# Side-chain replacements in a minibinder against Prp

The target was the ribosomal processing cysteine protease Prp from Clostridia.

Target sequence: MISADLYLSANEEIIGFEFSGHAFFADSGKDIVCAAASVLATTTVNSLELQLDLHNHYTVDEKSGYLKCMLPKDLSQDKFEKAQIILKTLEIGIKSIELNFSQYIKLSHRRWN

Starting binder sequence: SEELLDRSIDRFERAVEENAGRIDRSDINLVAAAMGAFFAAAALIKDPERRERLVRRGVRILERFLEGLRRRLSQ

A model of the two together, with the target as the first chain:
Amino acid sequence: MISADLYLSANEEIIGFEFSGHAFFADSGKDIVCAAASVLATTTVNSLELQLDLHNHYTVDEKSGYLKCMLPKDLSQDKFEKAQIILKTLEIGIKSIELNFSQYIKLSHRRWN
Amino acid sequence: SEELLDRSIDRFERAVEENAGRIDRSDINLVAAAMGAFFAAAALIKDPERRERLVRRGVRILERFLEGLRRRLSQ
């Protein structure tokens, strides 16, 4: 099972995300759900970099199936609003997968301290 | 992050190919979600040569998925 966690601010804005589970970056072709989730997550990381010029915003360990991405605290309001669109698109994509594959992936919302 | 995305696309392509005989209607939503995000990200790439390469990879993945679905329906 893949754990997909969205981190929320006090204002319920998305400020980061985390994917974990050994299957998340697995090389086996058995788990198309895991591969699709990893495309969504890595696309989101890339979009934040290319559209908002973010750097050092993510940590990855492909061997353990781990990816964490956090928005920097000093993000301008313009970039923060654009990041919300990008991150909400990720949320919609994961929910779409979870709809029929809930035994393989679970989306959770967590408050970030 | 370009290399990380490329490896994830490679894994997805292999997964589609290896599951081609088992693809069904529930896989359509999954593929649509992943490829939708992929093509949206590809459209944002300013280098036309890299953008076109990524789009062609995405088209190949869809072709393999549709081939697998067609074989499933003919069984």
């Amino acid at each position: 099972m893949i754990s997909a966690d969205l981190y929320l601010s006090a204002n319920e804005e998305i400020i980061g995300f985390e994917f974990s589970g050994h299957a998340f970056f697995a090389d086996s072709g058995k788990d198309i759900v895991c591969a699709a989730a990893s495309v969504l997550a890595t696309t989101t990381v890339n979009s934040l970099e290319l559209q908002l010029d973010l750097h050092n915003h993510y940590t990855v360990d492909e061997k353990s199936g781990y990816l964490k991405c956090m928005l920097p605290k000093d993000l301008s309001q313009d970039k923060f609003e654009k990041a919300q669109i990008i991150l909400k698109t990720l949320e919609i994509g994961i929910k779409s997968i979870e709809l029929n594959f809930s035994q393989y992936i679970k989306l959770s919302h967590r408050r970030w301290n | 992050s370009e290399e990380l995305l490329d490896r994830s696309i490679d894994r997805f392509e292999r997964a589609v190919e290896e599951n081609a005989g088992r693809i069904d209607r529930s896989d359509i939503n999954l593929v649509a979600a992943a490829m939708g995000a992929f093509f949206a990200a590809a459209a944002l790439i300013k280098d036309p040569e890299r953008r076109e390469r990524l789009v062609r990879r995405g088209v190949r993945i869809l072709e393999r998925f549709l081939e697998g679905l067609r074989r499933r329906l003919s069984q």

All structures were computed, and every effect on binding is a prediction rather than a measurement.

## 1. Candidate L5I+S8V

L5I+S8V was predicted to destabilize binding and was dropped. Binder L5 had rested against target T42, T43 and N46, while binder S8 hydrogen-bonded to target S38 and T42. The candidate could not be placed reliably. Valine's lack of a hydroxyl may have mattered, but neither replacement was tested alone.

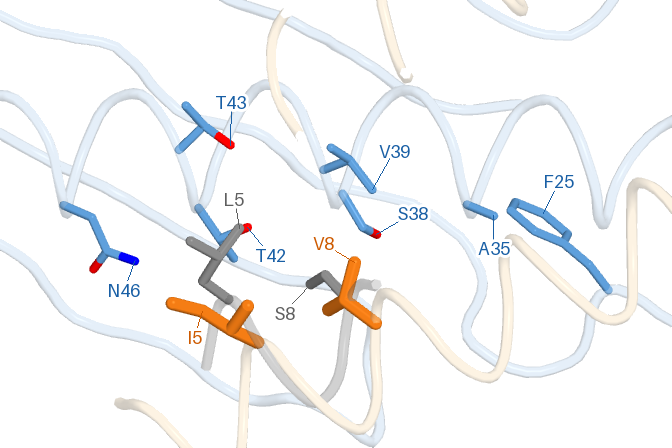
L5I+S8V near target S38, T42 and N46, with old side chains gray, new ones orange and target residues blue. Dashes in these pictures mark polar contacts in a single prediction; the discussion ignores those that don't recur across predictions.

## 2. Candidate F12K+N29S

F12K+N29S was expected to bind less avidly than the starting design. Binder F12 had covered target I32, A35, A36 and V39, whereas binder N29 only grazed target N100. No dependable binding mode emerged, plausibly because lysine brought a charge to a nonpolar patch.

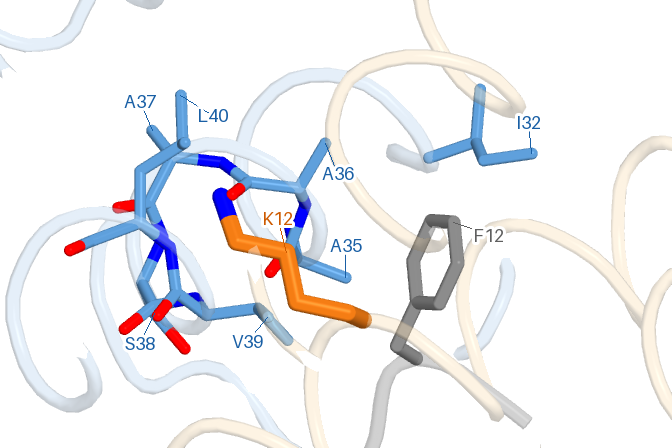
F12K laid onto the earlier design's pose, near target I32, A35, A36 and V39.

## 3. Candidate R11E+I61V

The model suggested that R11E+I61V lowered affinity. Binder R11 had formed salt bridges with target D27 and E62 and a hydrogen bond to the target F25 backbone; binder I61 made no lasting contact. The candidate's placement was uncertain, and charge reversal beside acidic residues seemed the likelier cause.

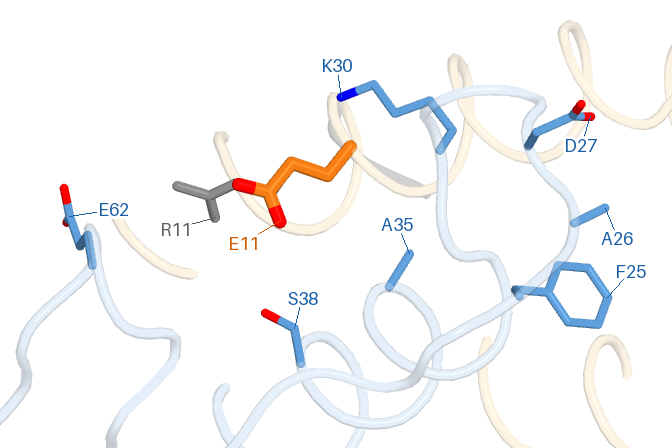
R11E near target F25, D27 and E62.

## 4. Candidate A15E

A15E was predicted to bind about as well as the starting design and was not kept. Binder A15 had touched target G29 and I32, and glutamate added hydrogen bonds to the target backbone at G29, K30 and D31. Losses elsewhere may have offset these: binder N19 lost its hydrogen bond to target G29, and binder R11 its salt bridge with target E62.

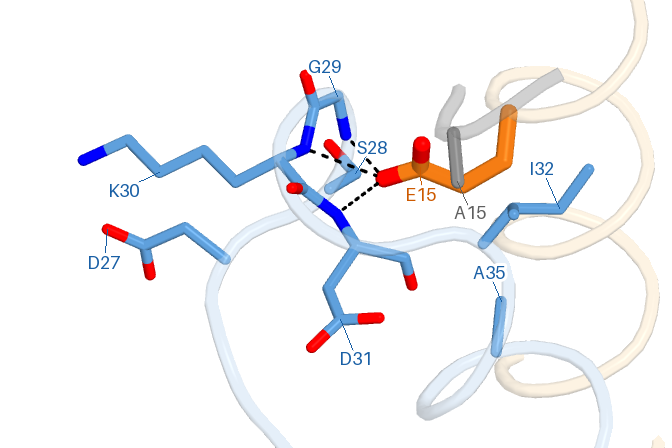
A15E beside target G29, K30, D31 and I32.

## 5. Candidate L30I+I45V

In mutant L30I+I45V, predicted binding was roughly preserved, and the starting design stayed in place. Binder I30 kept leucine's contacts with target I97 and F101 but lost I32, V33 and A36. Binder V45 met target L50 as isoleucine had. The contacts did not explain why the reduced packing was tolerated.

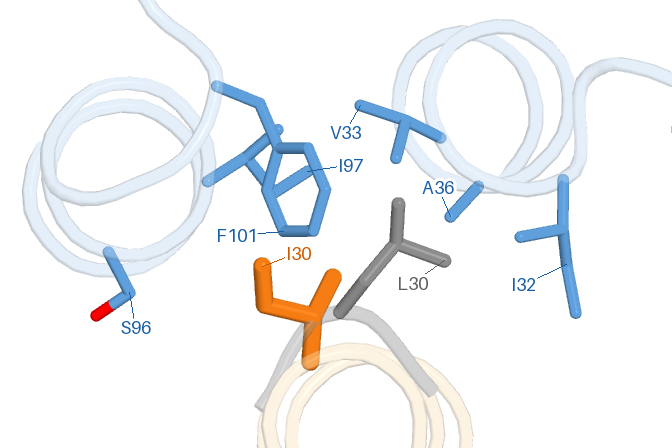
L30I among target I32, V33, A36, I97 and F101.

## 6. Candidate A43S

With A43S, the modelled grip on the target tightened, and this became the best design so far. Neither alanine nor serine at this helix 2 position contacted the target steadily. Elsewhere, binder A34 gained packing against target V39 and binder A37 against target T43, while binder I45 left target L50. The benefit may have come indirectly, from a shift in how the helix sat.

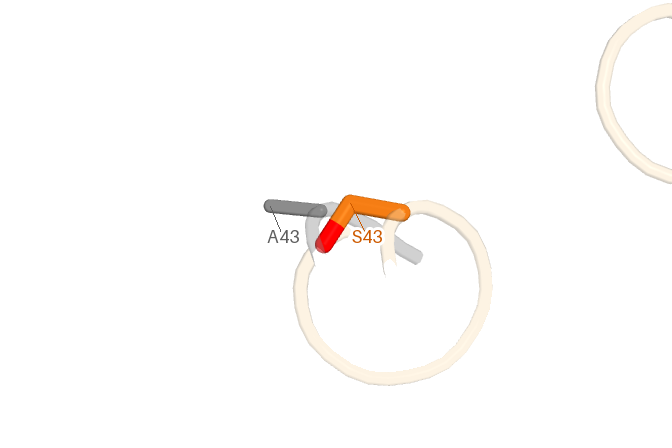
A43S, with no target residue close enough to be drawn.

## 7. Candidate N29E

Added to the A43S design, N29E was predicted to be strongly destabilizing for binding. Binder N29 had only skimmed target S96, L99 and N100, yet glutamate left no trustworthy complex. Such light contacts did not account for so large an effect.

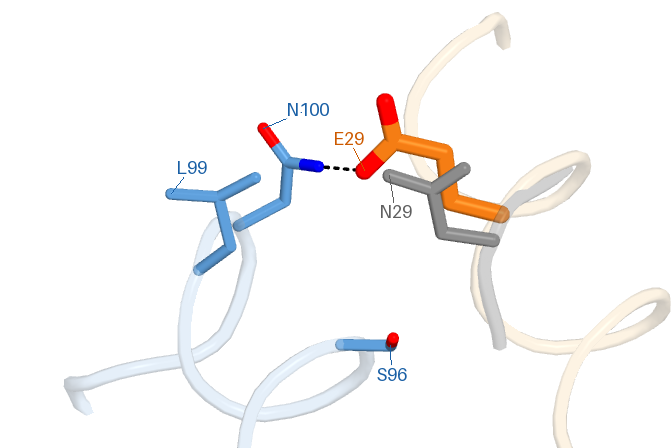
N29E near target S96, L99 and N100.

## 8. Candidate S8V+A34L

S8V+A34L was expected to bind far less avidly than the best design so far. Binder S8 had hydrogen-bonded to target S38 and T42, and binder A34 had fitted against target A36 and V39. The candidate found no clear position, perhaps through loss of the hydroxyl, crowding by leucine, or both.

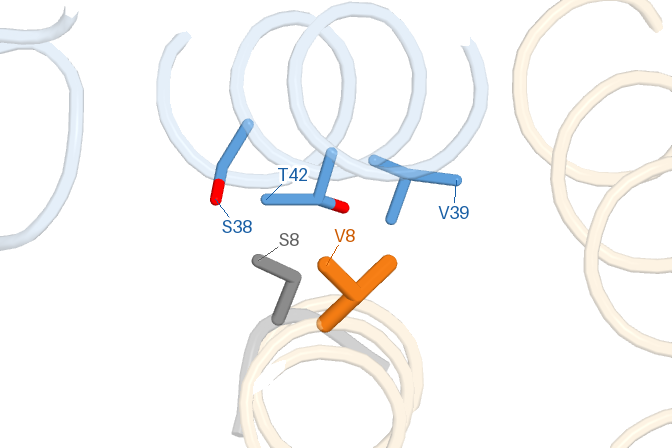
S8V laid onto the earlier design's pose, near target S38, V39 and T42.

## 9. Candidate R11E

The model suggested that R11E alone left affinity lower than before. Binder R11 had leaned on target F25 and paired with target E62. Glutamate kept the F25 contact and hydrogen-bonded to the target backbone at F25 and A26, but the salt bridge disappeared, and binder L4 and R7 stopped packing against E62. The new bonds apparently could not replace the charge pairing.

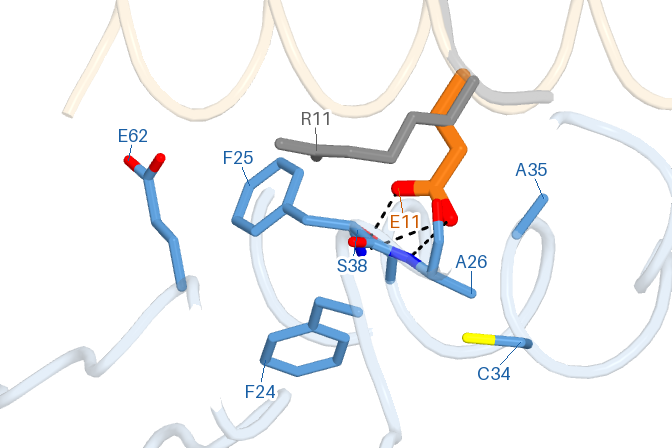
R11E near target F25, A26, A35 and E62.

## 10. Candidate R11E+A40G

R11E+A40G was computed to bind the target worse. Binder E11 again lay against target F25 without arginine's salt bridge to target E62. Binder position 40 had no persistent contact before or after, and glycine there did not rescue the charge reversal.

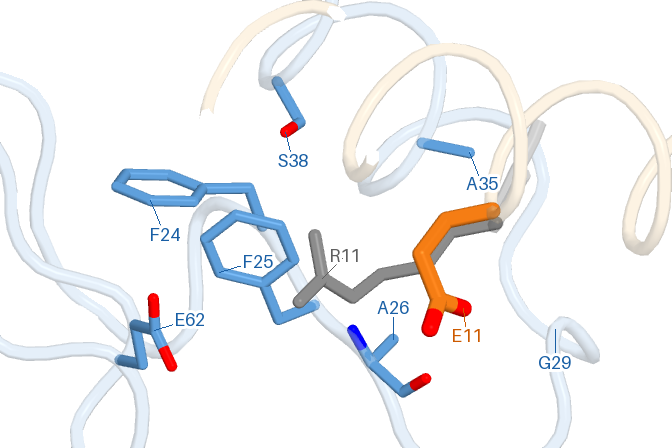
R11E beside target F24, F25 and E62.

## 11. Candidate L4I+L5K

In mutant L4I+L5K, predicted binding was greatly diminished. Binder L4 had nestled against target T42, V60 and E62, while binder L5 lightly touched target T42, T43 and N46. No reliable arrangement was found. Altered branching at position 4 or the new charge at position 5 could have unseated this end of helix 1.

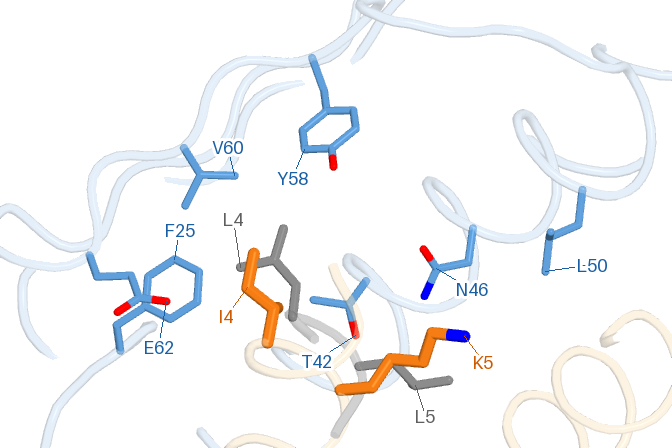
L4I+L5K near target T42, N46, Y58 and V60.

## 12. Candidate R11K+V16W

With R11K+V16W, the modelled grip loosened sharply. Binder R11 had engaged target F25 and E62, and binder V16 had just reached target I32. The new complex was too uncertain to interpret. Because lysine kept the positive charge, its shorter reach or the bulk of tryptophan may have been responsible.

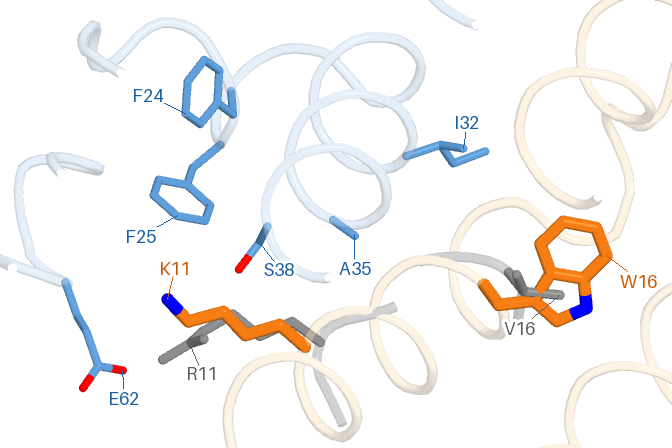
R11K+V16W near target F25, I32 and E62.

## 13. Candidate R7W+S8D

For R7W+S8D, the predicted verdict was a large destabilization of binding. Binder R7 had formed a salt bridge with target E62, and binder S8 had sat against target S38, V39 and T42. The candidate had no well-defined placement. Tryptophan could not supply the charge pair, and aspartate was probably costly to bury, but their effects were not separated.

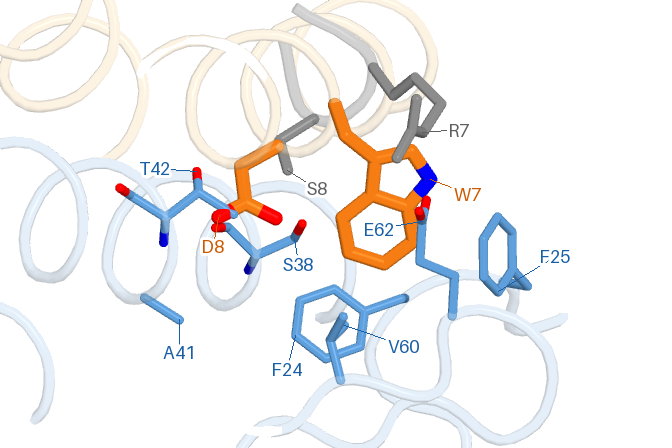
R7W+S8D laid onto the earlier design's pose, near target S38, T42 and E62.

## 14. Candidate E2V+D27K

E2V+D27K was expected to bind far more avidly than the best design so far, and both replacements were carried forward with A43S. Binder E2 had scarcely met target N46, whereas V2 hydrogen-bonded to it through the backbone. Binder D27 had brushed target F101, and K27 brushed target I32 as well. Binder R11 exchanged packing against target F25 for a hydrogen bond to target S38.

These modest changes did not fully explain the gain. Removing acidic side chains may have suited a target surface bearing D31, E49 and E62, although neither replacement could be credited individually.

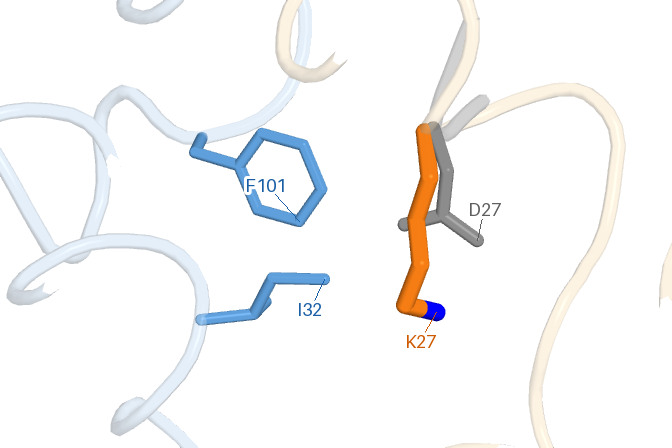
D27K near target I32 and F101.

## 15. Candidate R11E

The model suggested that R11E, made in this updated design, left affinity far lower. Binder R11 had bonded to target S38 and E62, whereas glutamate made only glancing contact with target A35 and S38. Binder L4 also lost contact with target E62. Repulsion from E62 would fit every candidate that carried R11E.

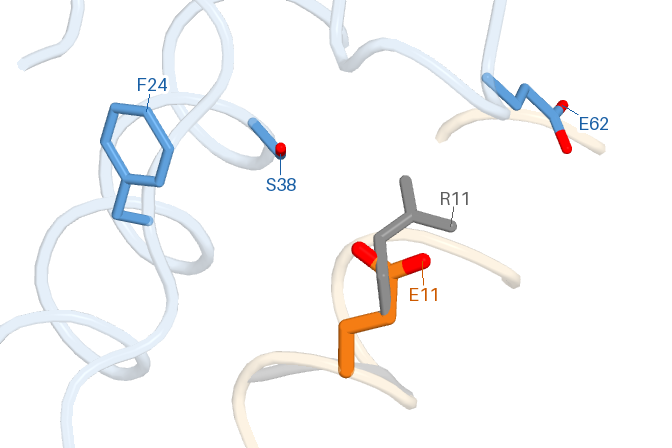
R11E near target F24, S38 and E62.

## 16. Candidate L30M

L30M was predicted to bind the target worse. Binder M30 reached the same target residues as leucine (I32, V33, A36, I97 and F101), and binder K27 gained packing against target F101. The contacts therefore offered no explanation, though the more flexible methionine may have cost more to immobilize.

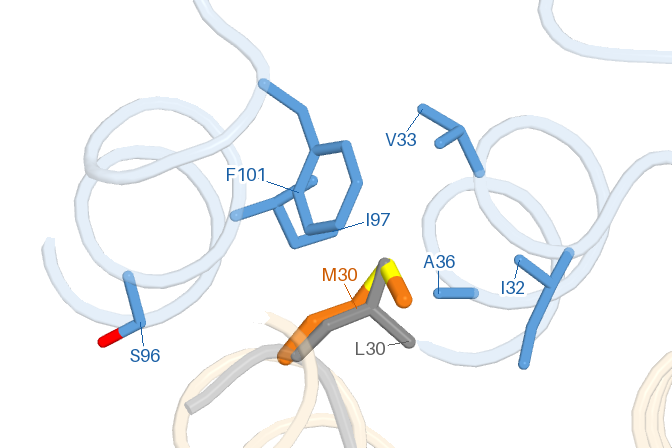
L30M among target I32, V33, A36, I97 and F101.

## 17. Candidate A34Y+A41E

In mutant A34Y+A41E, computed binding was severely diminished. Binder A34 had lain against target A36 and V39, and binder A41 against target T43. No convincing complex was obtained, suggesting that this face of helix 2 could not accommodate the aromatic ring, the carboxylate, or both.

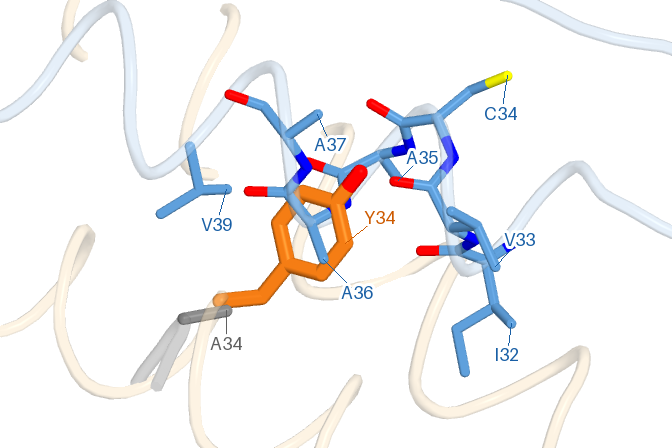
A34Y laid onto the earlier design's pose, near target A36 and V39.

## Final design and predicted preferences

The best design overall was E2V+D27K+A43S, which had a confidently modelled interface and was predicted to bind far better than the starting design.

Final binder sequence: SVELLDRSIDRFERAVEENAGRIDRSKINLVAAAMGAFFAAASLIKDPERRERLVRRGVRILERFLEGLRRRLSQ

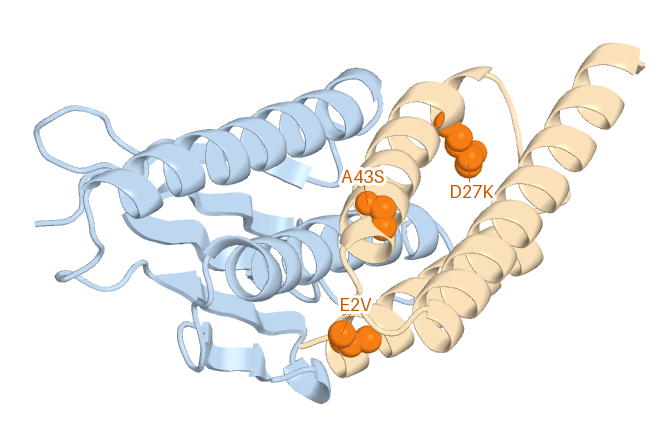
The final complex, with the target pale blue, the binder pale orange and side chains that differ from the start as orange spheres.

The predictions favored a nonpolar center, with binder F12 and L30 covering the target patch formed by I32, V33, A35, A36, V39, I97 and F101. Leucine outperformed methionine at position 30, while isoleucine was tolerated alongside I45V. Binder L4, L5 and L44 extended the packing, and the small binder residues A34, A37 and A41 lay close to target A36, V39 and T43. The favored polar side chains were binder S8, hydrogen-bonded to target T42, and binder R7 and R11, paired with target E62. Gains came from the margins of the interface, through A43S and the E2V+D27K pair.

The predictions argued most directly against glutamate at binder positions 11 and 29. On the weaker evidence of paired replacements, they also disfavored charges at binder positions 5, 8, 12 and 41, bulky side chains at 7, 16 and 34, and loss of the hydroxyl at 8.